Nanobody design against a ribosomal protein L7/L12 C-terminal domain-containing protein from Sphingobacteriaceae

Target sequence: MKKIRFTGWKKGVNKIEFIQLLHHNAGISLKEAKQIKDRIVDGEIVEINAKKEAAEYIINQSSNCGFQGEMIEE

Starting nanobody, numbered sequentially along the chain: QVQLVESGGGLVQSGDSLRLSCTASGRTSGILATGWYRQAPGKRRELVADIWSTGSTYYADSVKGRFTISRDNTKDTVYLQMNSLKPEDTAVYYCNAFDIDEEEYYWGKGTQVTVSS

The predicted pose of the binder on its target:
């Protein structure tokens, strides 16, 4: 398992696409994914866990959705 | 506020096809995603496929290439076309919808699919 830290977002992002990305690739519920999106939009630093391959994909695709994420070492 | 009714389950032989239907009634304006989960005896419930308000679709690896999810908005109905069925697909299939505004899940009562060898 790897940890992803989301540190920001930019205006004009695709928030729905980000929720979908988390739900399908990090194994979290839609409710949790929406809540994570809301916390990031509100300015919180949010961390999630995912398997290595999923984490790499999530970080890459979250950037395309306008959400800034980085993999961090535990 | 949303009621989901599944239909189309049954007993079939390996290699057969089935089409599941999930019809929604009530207030559907906030539904972000509608999909199918399944639960076999002794196993955890797993996501099989979903379709999003954007039209985007997702499939579990175990069903890719065999199952197709689609939607008819005029009937508030989501379909799961299940081809090349295997005994491993035997489960109760549940329709699920998530309302993003209310942050609520809605579940159908489930429909049994049994695939004999």
């Amino acid at each position: 398992m790897k940890k992803i830290r989301f540190t920001g977002w930019k205006k004009g992002v695709n928030k729905i696409e980000f929720i979908q990305l988390l739900h399908h690739n990090a194994g979290i519920s839609l409710k949790e994914a929406k809540q994570i999106k809301d916390r990031i939009v509100d300015g919180e630093i949010v961390e999630i866990n995912a398997k290595k391959e999923a984490a790499e994909y999530i970080i890459n695709q979250s950037s395309n959705c306008g959400f800034q994420g980085e993999m961090i070492e535990e | 506020q949303v009621q989901l009714v599944e239909s189309g389950g049954g007993l079939v032989q390996s290699g057969d096809s089935l089409r599941l239907s999930c019809t929604a009634s009530g207030r559907t304006s906030g539904i972000l995603a509608t999909g199918w989960y399944r639960q076999a005896p002794g196993k955890r419930r797993e996501l099989v496929a979903d379709i999003w308000s954007t039209g985007s679709t997702y499939y579990a690896d175990s069903v890719k290439g065999r199952f197709t999810i689609s939607r008819d908005n005029t009937k508030d109905t989501v379909y799961l076309q299940m081809n090349s069925l295997k005994p491993e697909d035997t489960a109760v299939y549940y329709c699920n919808a998530f309302d993003i505004d209310e942050e609520e899940y809605y579940w159908g009562k489930g429909t049994q699919v049994t695939v004999s060898s």

All structures and outcomes described here are predictions from a structural model and have not been verified by measurement.

Design 1. With isoleucine in place of Asp50 and phenylalanine in place of Tyr58, both in CDR2, predicted binding is inferior to that of the parent sequence, here the starting nanobody. Both original residues lie against the target's His24, and Asp50 hydrogen-bonds to it. The variant cannot be placed on the target with confidence. Isoleucine cannot make that hydrogen bond, a plausible cost, but the loss of the tyrosine hydroxyl may also contribute.

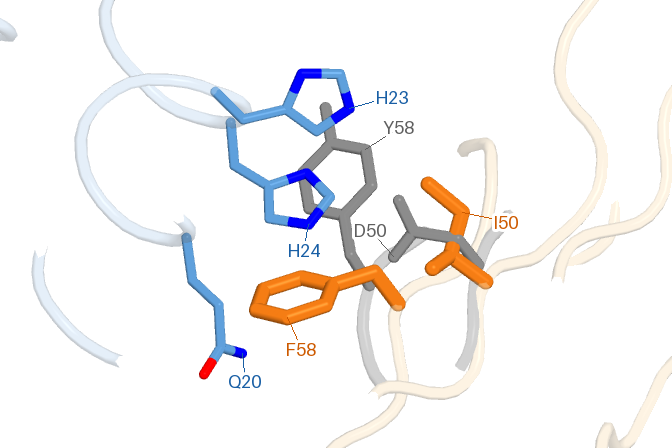
Ile50 and Phe58 near the target's Gln20, His23 and His24, with old side chains in gray, new ones in orange and target residues in blue. Here and below, any dashes link polar atoms that lie close in one sampled model; some don't hold up in repeat predictions, and the text doesn't count them.

Design 2. As far as predicted binding goes, isoleucine in place of both Phe98 and Tyr105 in CDR3 is detrimental. Phe98 rests on the target's Leu30 and Lys31, while Tyr105 touches Leu30 and hydrogen-bonds to the backbone of both. No reliable complex emerges. A branched aliphatic side chain may cover this patch poorly, though either change could be responsible.

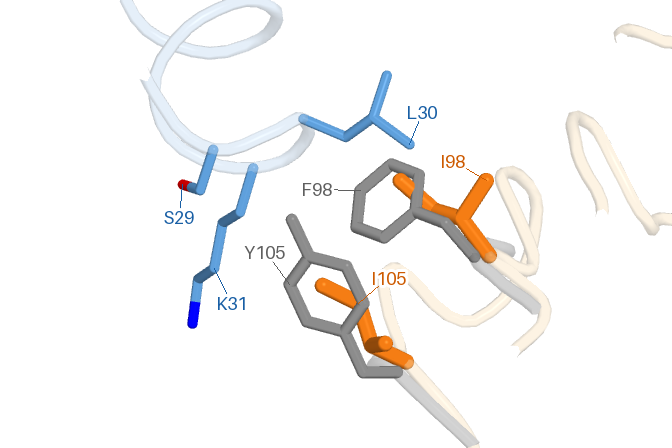
Ile98 and Ile105, laid onto the parent's pose, beside the target's Ser29, Leu30 and Lys31.

Design 3. If the binder carries arginine in place of Leu32 in CDR1, it is expected to bind less strongly. Leu32 makes a hydrophobic contact with the target's Ile16, whereas the arginine variant finds no convincing position. A long, positively charged side chain is probably hard to accommodate here.

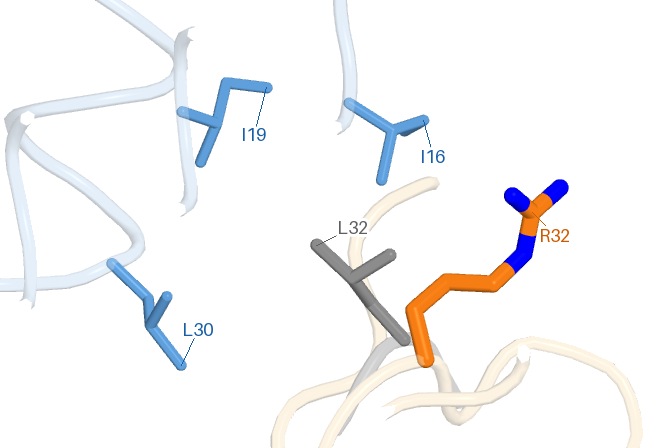
Arginine in place of Leu32, with the target's Ile16, Ile19 and Leu30.

Design 4. When glutamate is introduced in place of Leu32, the predicted strength of the complex is little different. Glu32 lies against the target's Ile16 as leucine does, presumably using the methylene groups of its side chain. This position can evidently tolerate a charge, but with no gain, Leu32 stays.

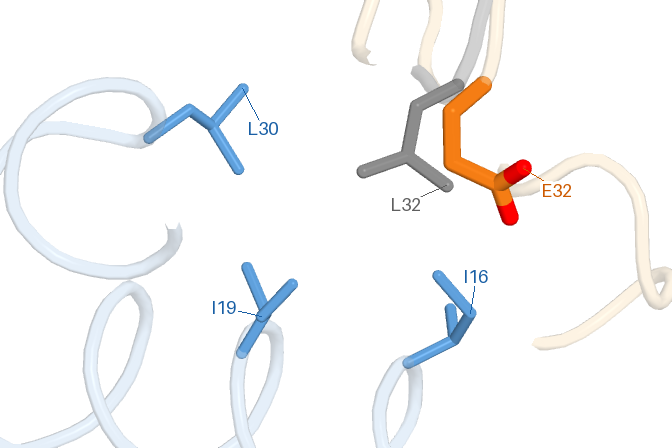
Glutamate in place of Leu32, with the target's Ile16, Ile19 and Leu30.

Design 5. Engineered into the parent sequence, phenylalanine in place of Leu32 and tyrosine in place of Glu103 loosen predicted binding. Glu103, in CDR3, lies along the target's Lys31 and Lys34, forming a salt bridge with Lys34 and a hydrogen bond with Gln35. The variant's placement is uncertain. Tyrosine cannot supply the salt bridge, and a ring at 32 may crowd the target's Ile16, but the two effects cannot be separated.

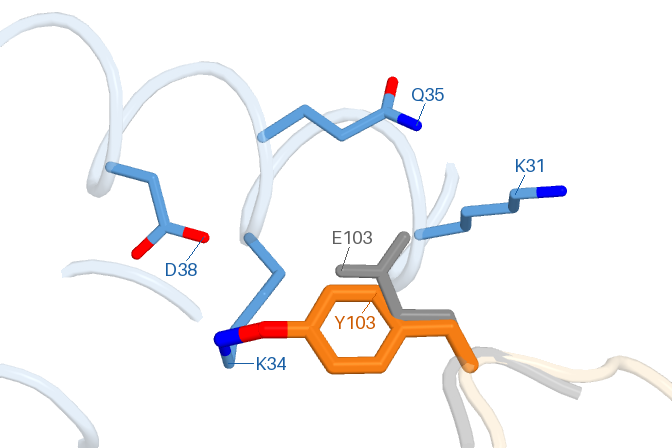
Tyrosine in place of Glu103, with the target's Lys31, Lys34, Gln35 and Asp38.

Design 6. The form with aspartate in place of Tyr58 is predicted to grip the target less tightly, and it yields no dependable model of the complex. Tyr58 offers a broad aromatic surface to the target's His24. Although a carboxylate can hydrogen-bond to histidine, the short aspartate probably cannot replace that surface.

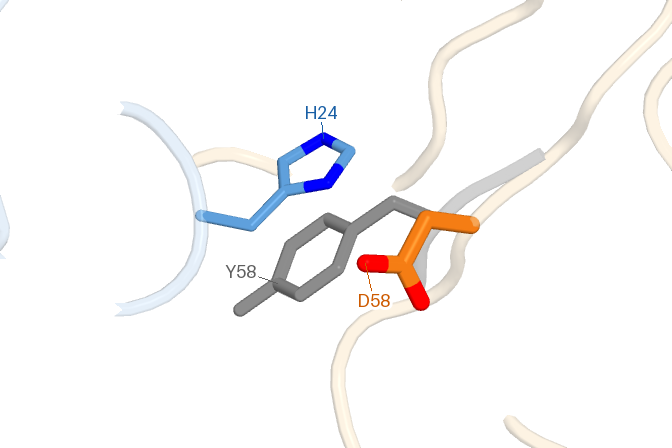
Aspartate in place of Tyr58, with the target's His24.

Design 7. A variant with glutamate in place of Ile100 and aspartate in place of Glu103, both in CDR3, is set against the parent sequence, and its predicted binding is far superior. Where Ile100 simply rests on the target's Lys34, Glu100 makes a backbone hydrogen bond with it. Asp103 keeps the Lys34 salt bridge, gives up the contacts with Lys31 and Gln35, and remains near the like-charged Asp38. Elsewhere, the binder's Thr54 reaches Ile16 and Phe98 reaches Lys34, while Tyr105 shifts its packing from Leu30 to Lys31. The loop appears to settle better around the positive Lys34, though neither change can be credited alone. Both enter the parent sequence.

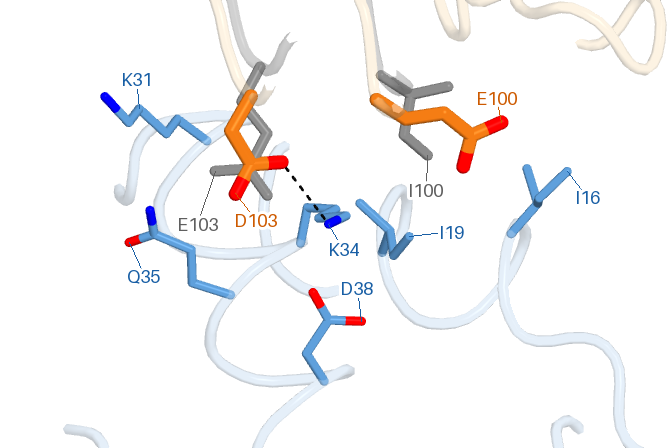
Glu100 and Asp103, with the target's Ile16, Ile19, Lys31, Lys34, Gln35 and Asp38.

Design 8. For predicted binding, leucine in place of Asp103 together with phenylalanine in place of Tyr105 is strongly detrimental. Leu103 only grazes the target's Lys31, Lys34 and Gln35, and the salt bridge is gone, as is the hydrogen bond from the binder's Glu100. Phe105 lies on the target's Leu30 and Lys31 but no longer hydrogen-bonds to their backbone. Hydrophobic contact seems a poor exchange for this set of polar interactions.

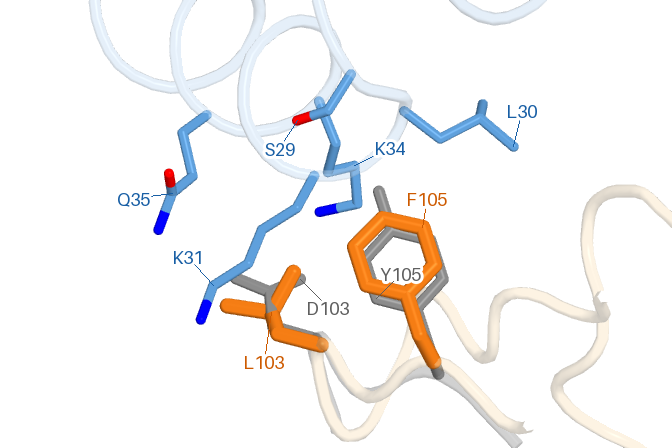
Leu103 and Phe105, with the target's Ser29, Leu30, Lys31, Lys34 and Gln35.

Design 9. Given serine in place of Tyr58 and glutamine in place of Phe98, the binder is expected to bind far less strongly. Tyr58 covers the target's His24, and Phe98 now spans Leu30, Lys31 and Lys34. The model cannot settle on a position for the variant, perhaps because aromatic packing disappears from two parts of the interface at once.

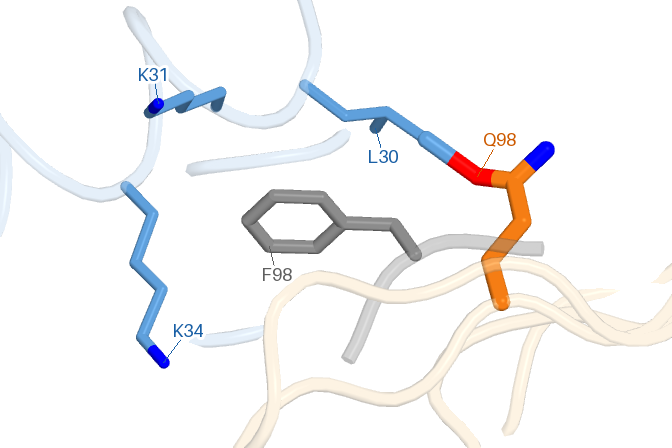
Glutamine in place of Phe98, with the target's Leu30, Lys31 and Lys34.

Design 10. When glutamate takes the place of Asp50, the modelled complex is about as tight as before. The longer side chain keeps the hydrogen bond to the target's His24 and adds another to His23, and the binder's Tyr105 regains contact with Leu30. Extra contacts need not improve a design; the greater flexibility of glutamate may offset them. Asp50 is retained.

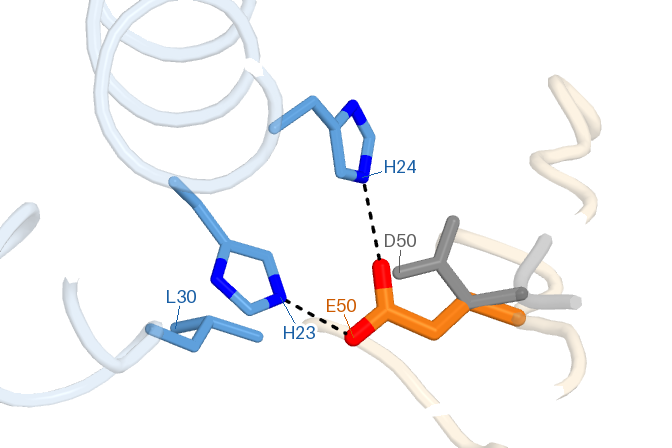
Glutamate in place of Asp50, with the target's His23, His24 and Leu30.

Design 11. Built into the parent sequence, leucine in place of Asp50 and aspartate in place of Glu100 greatly loosen predicted binding, and no trustworthy complex results. Leucine, like isoleucine earlier, cannot hydrogen-bond to the target's His24 through its side chain. Aspartate preserves the charge at 100 but might disturb the backbone hydrogen bond with the target's Lys34. Either could account for the result.

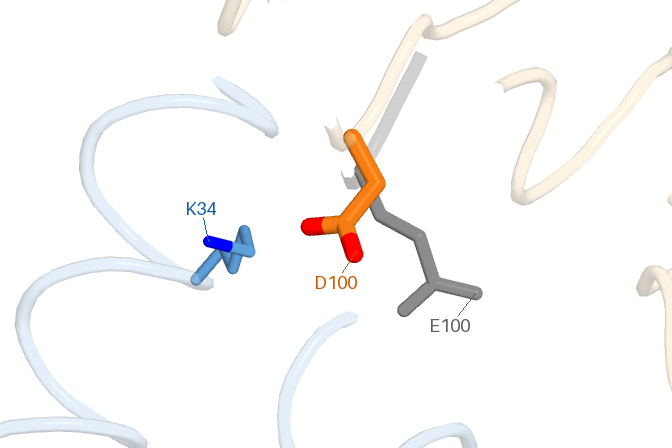
Aspartate in place of Glu100, with the target's Lys34.

Design 12. The form with phenylalanine in place of Trp52 and isoleucine in place of Glu100 is predicted to grip far less tightly. Trp52, in CDR2, spans the target's Ile16, Ile19, Gln20, His24 and Leu30. The smaller ring picks up His23 but loses both isoleucines. Ile100 returns to plain packing on Lys34, and the contacts of Thr54 with Ile16 and Phe98 with Lys34 vanish. New contacts from Asp50 to His23 and Tyr105 to Leu30 do not compensate. Reduced hydrophobic coverage is a likely cause, alongside the reversal at 100.

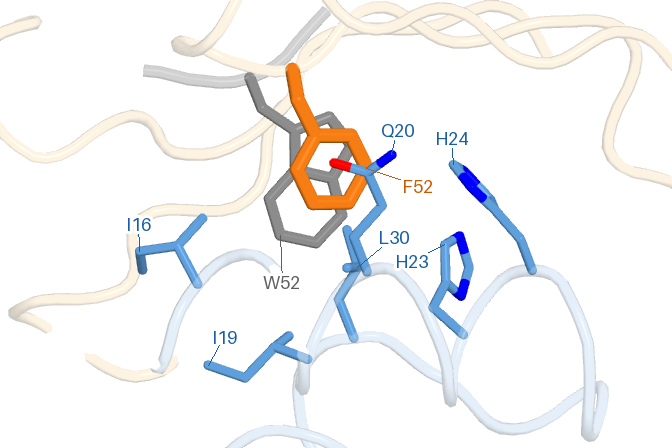
Phenylalanine in place of Trp52, with the target's Ile16, Ile19, Gln20, His23, His24 and Leu30.

Design 13. A variant with leucine in place of Ala33 in CDR1 and isoleucine in place of Thr54 in CDR2 is compared with the parent sequence, and its computed binding is far inferior. Ala33 only brushes the target's Leu30, and Thr54 sits against Ile16. Larger hydrophobic residues might seem suited to such neighbors, yet the variant has no well-defined position. One or both sites may lack the room.

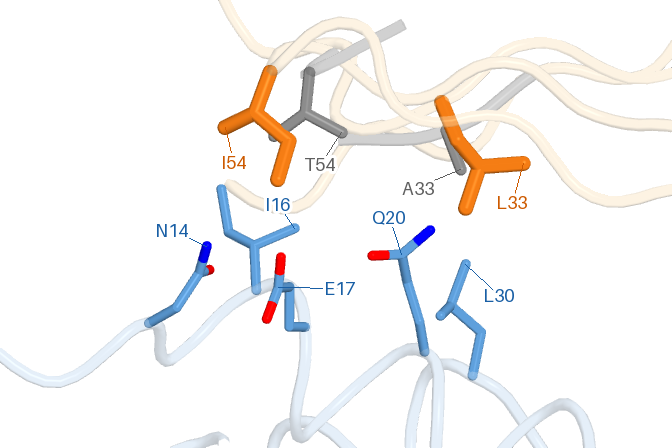
Leu33 and Ile54, with the target's Asn14, Ile16, Glu17, Gln20 and Leu30.

Design 14. In terms of predicted binding, asparagine in place of Asp103 is detrimental. This change removes the charge while keeping nearly the same shape. Asn103 lies against the target's Lys31 instead of forming a salt bridge with Lys34, and the binder's Phe98 also loses Lys34. The salt bridge therefore seems worth more than any relief of repulsion from the target's Asp38.

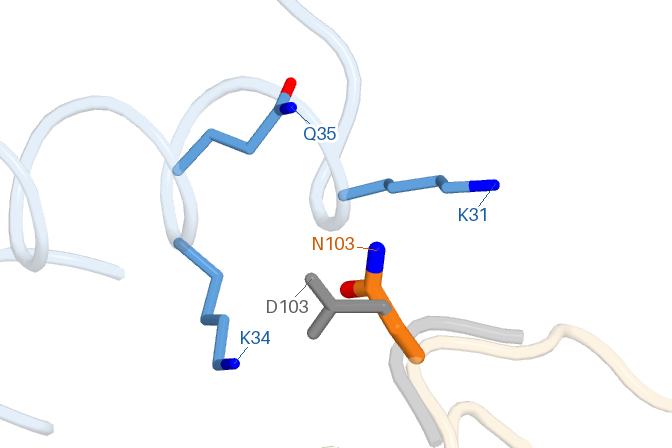
Asparagine in place of Asp103, with the target's Lys31, Lys34 and Gln35.

Design 15. If the binder has aspartate in place of Ser56 and glycine in place of Tyr58, it is expected to bind much less strongly. Ser56, in CDR2, hydrogen-bonds to the target's Gln20; Asp56 loses that bond and brings a negative charge close to the target's Glu17. Gly58 scarcely reaches His24. Repulsion and lost packing may both contribute.

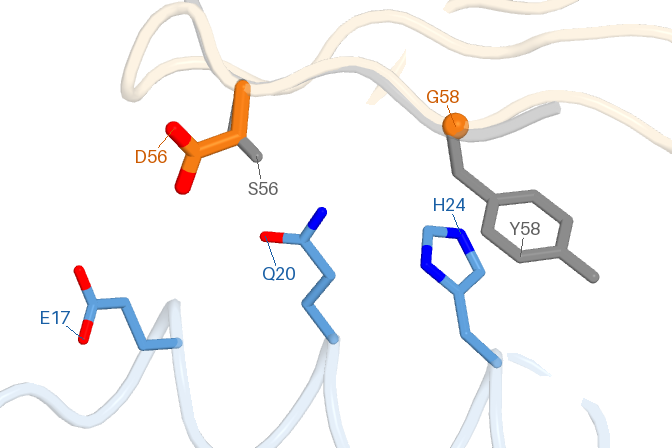
Asp56 and Gly58, with the target's Glu17, Gln20 and His24.

Design 16. When aspartate is introduced in place of Tyr105, the predicted complex is tighter. Tyr105 lies on the target's Lys31 and hydrogen-bonds to the backbone of Leu30 and Lys31, whereas Asp105 makes only glancing contact with Lys31. The binder's Asp50 gains packing on His24, and Ser56 loses its bond to Gln20. These contacts do not explain the gain. A negative charge near the target's lysines may help, although Asp105 forms no salt bridge. It joins the parent sequence.

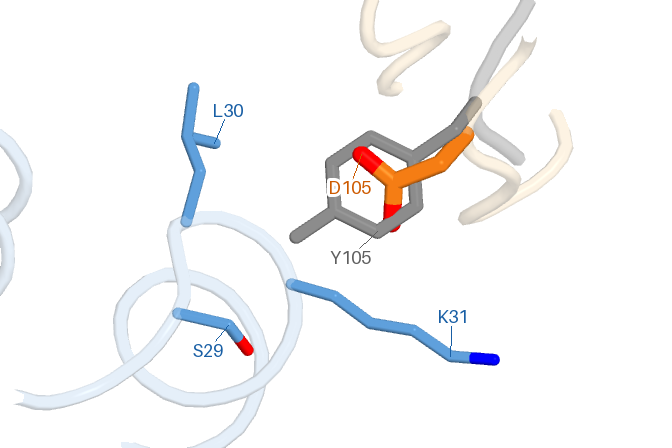
Aspartate in place of Tyr105, with the target's Ser29, Leu30 and Lys31.

Design 17. Placed in the new parent sequence, histidine in place of Tyr58 and threonine in place of Phe98 sharply loosen predicted binding. The model offers no firm placement. Histidine presents a smaller ring to the target's His24, and threonine is probably too short to span Leu30, Lys31 and Lys34. The share of each is unknown.

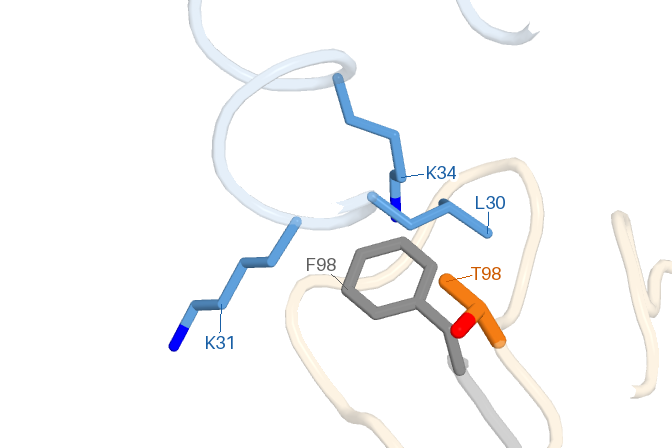
Threonine in place of Phe98, with the target's Leu30, Lys31 and Lys34.

Design 18. The form with only serine in place of Tyr58 is predicted to grip the target far less tightly. Ser58 still touches the target's His24, while the binder's Leu32 gains contact with Ile19 and Ser56 recovers its bond to Gln20. The contacts alone thus give little warning. Presumably what counts is the area the tyrosine ring covers, which serine cannot match.

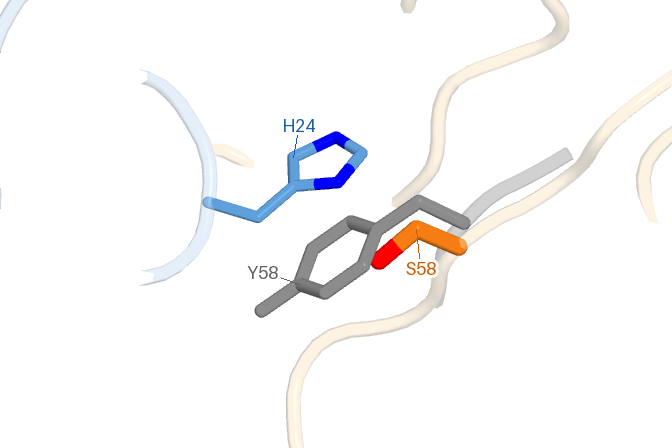
Serine in place of Tyr58, with the target's His24.

Design 19. A variant with only phenylalanine in place of Leu32 is set against the parent sequence, and its predicted binding is far inferior. The leucine's contact with the target's Ile16 gives way to an uncertain placement of the binder. Since glutamate is tolerated here while arginine and phenylalanine are not, size probably matters more than hydrophobicity.

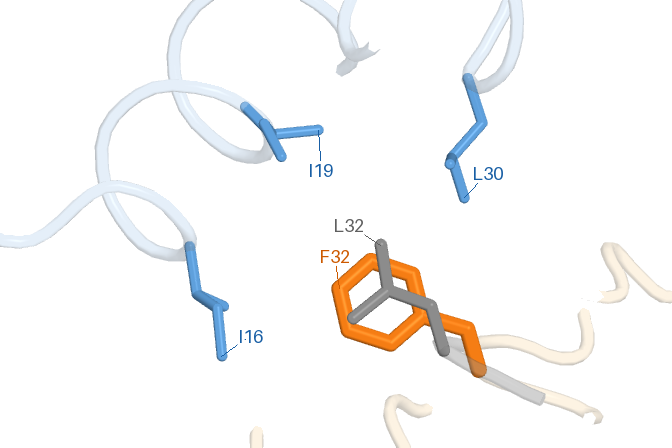
Phenylalanine in place of Leu32, with the target's Ile16, Ile19 and Leu30.

The best design overall is design 16, which carries glutamate in place of Ile100, aspartate in place of Glu103 and aspartate in place of Tyr105. It is predicted to bind far better than the starting nanobody, and its interface is modelled with moderate confidence.

Final sequence: QVQLVESGGGLVQSGDSLRLSCTASGRTSGILATGWYRQAPGKRRELVADIWSTGSTYYADSVKGRFTISRDNTKDTVYLQMNSLKPEDTAVYYCNAFDEDEDEDYWGKGTQVTVSS

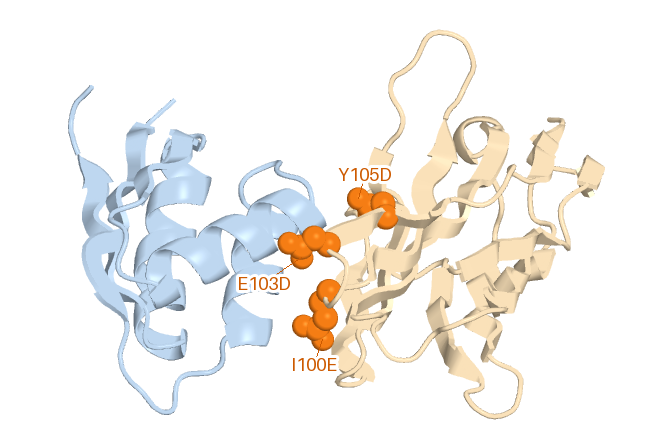
The final complex, with the target in pale blue, the binder in pale orange and the side chains that differ from the start as orange spheres.

On this helical face of the target, the predictions favor aromatic packing flanked by well-placed acidic residues. The binder's Trp52 covers Ile16, Ile19, Gln20, His24 and Leu30, and Phe98 covers Leu30, Lys31 and Lys34. Both look worth keeping, although each is only replaced alongside another change. The target's His24 is best served by tyrosine at 58 and by aspartate or glutamate at 50, with the framework's Leu47 resting on the neighboring His23. Against the target's Ile16, the predictions favor a medium-sized residue at 32, either leucine or glutamate, with Thr54 alongside.

In CDR3, the predictions favor negative charge toward the target's Lys31 and Lys34: Glu100 paired with Asp103, which makes the salt bridge, and Asp105. They argue against a neutral residue at 103, a small one at 58 and a bulky one at 32. Less certainly, because the changes come in pairs, they also argue against hydrophobic residues at 50, larger ones at 33 and 54, and an acid at 56, where it meets the target's Glu17.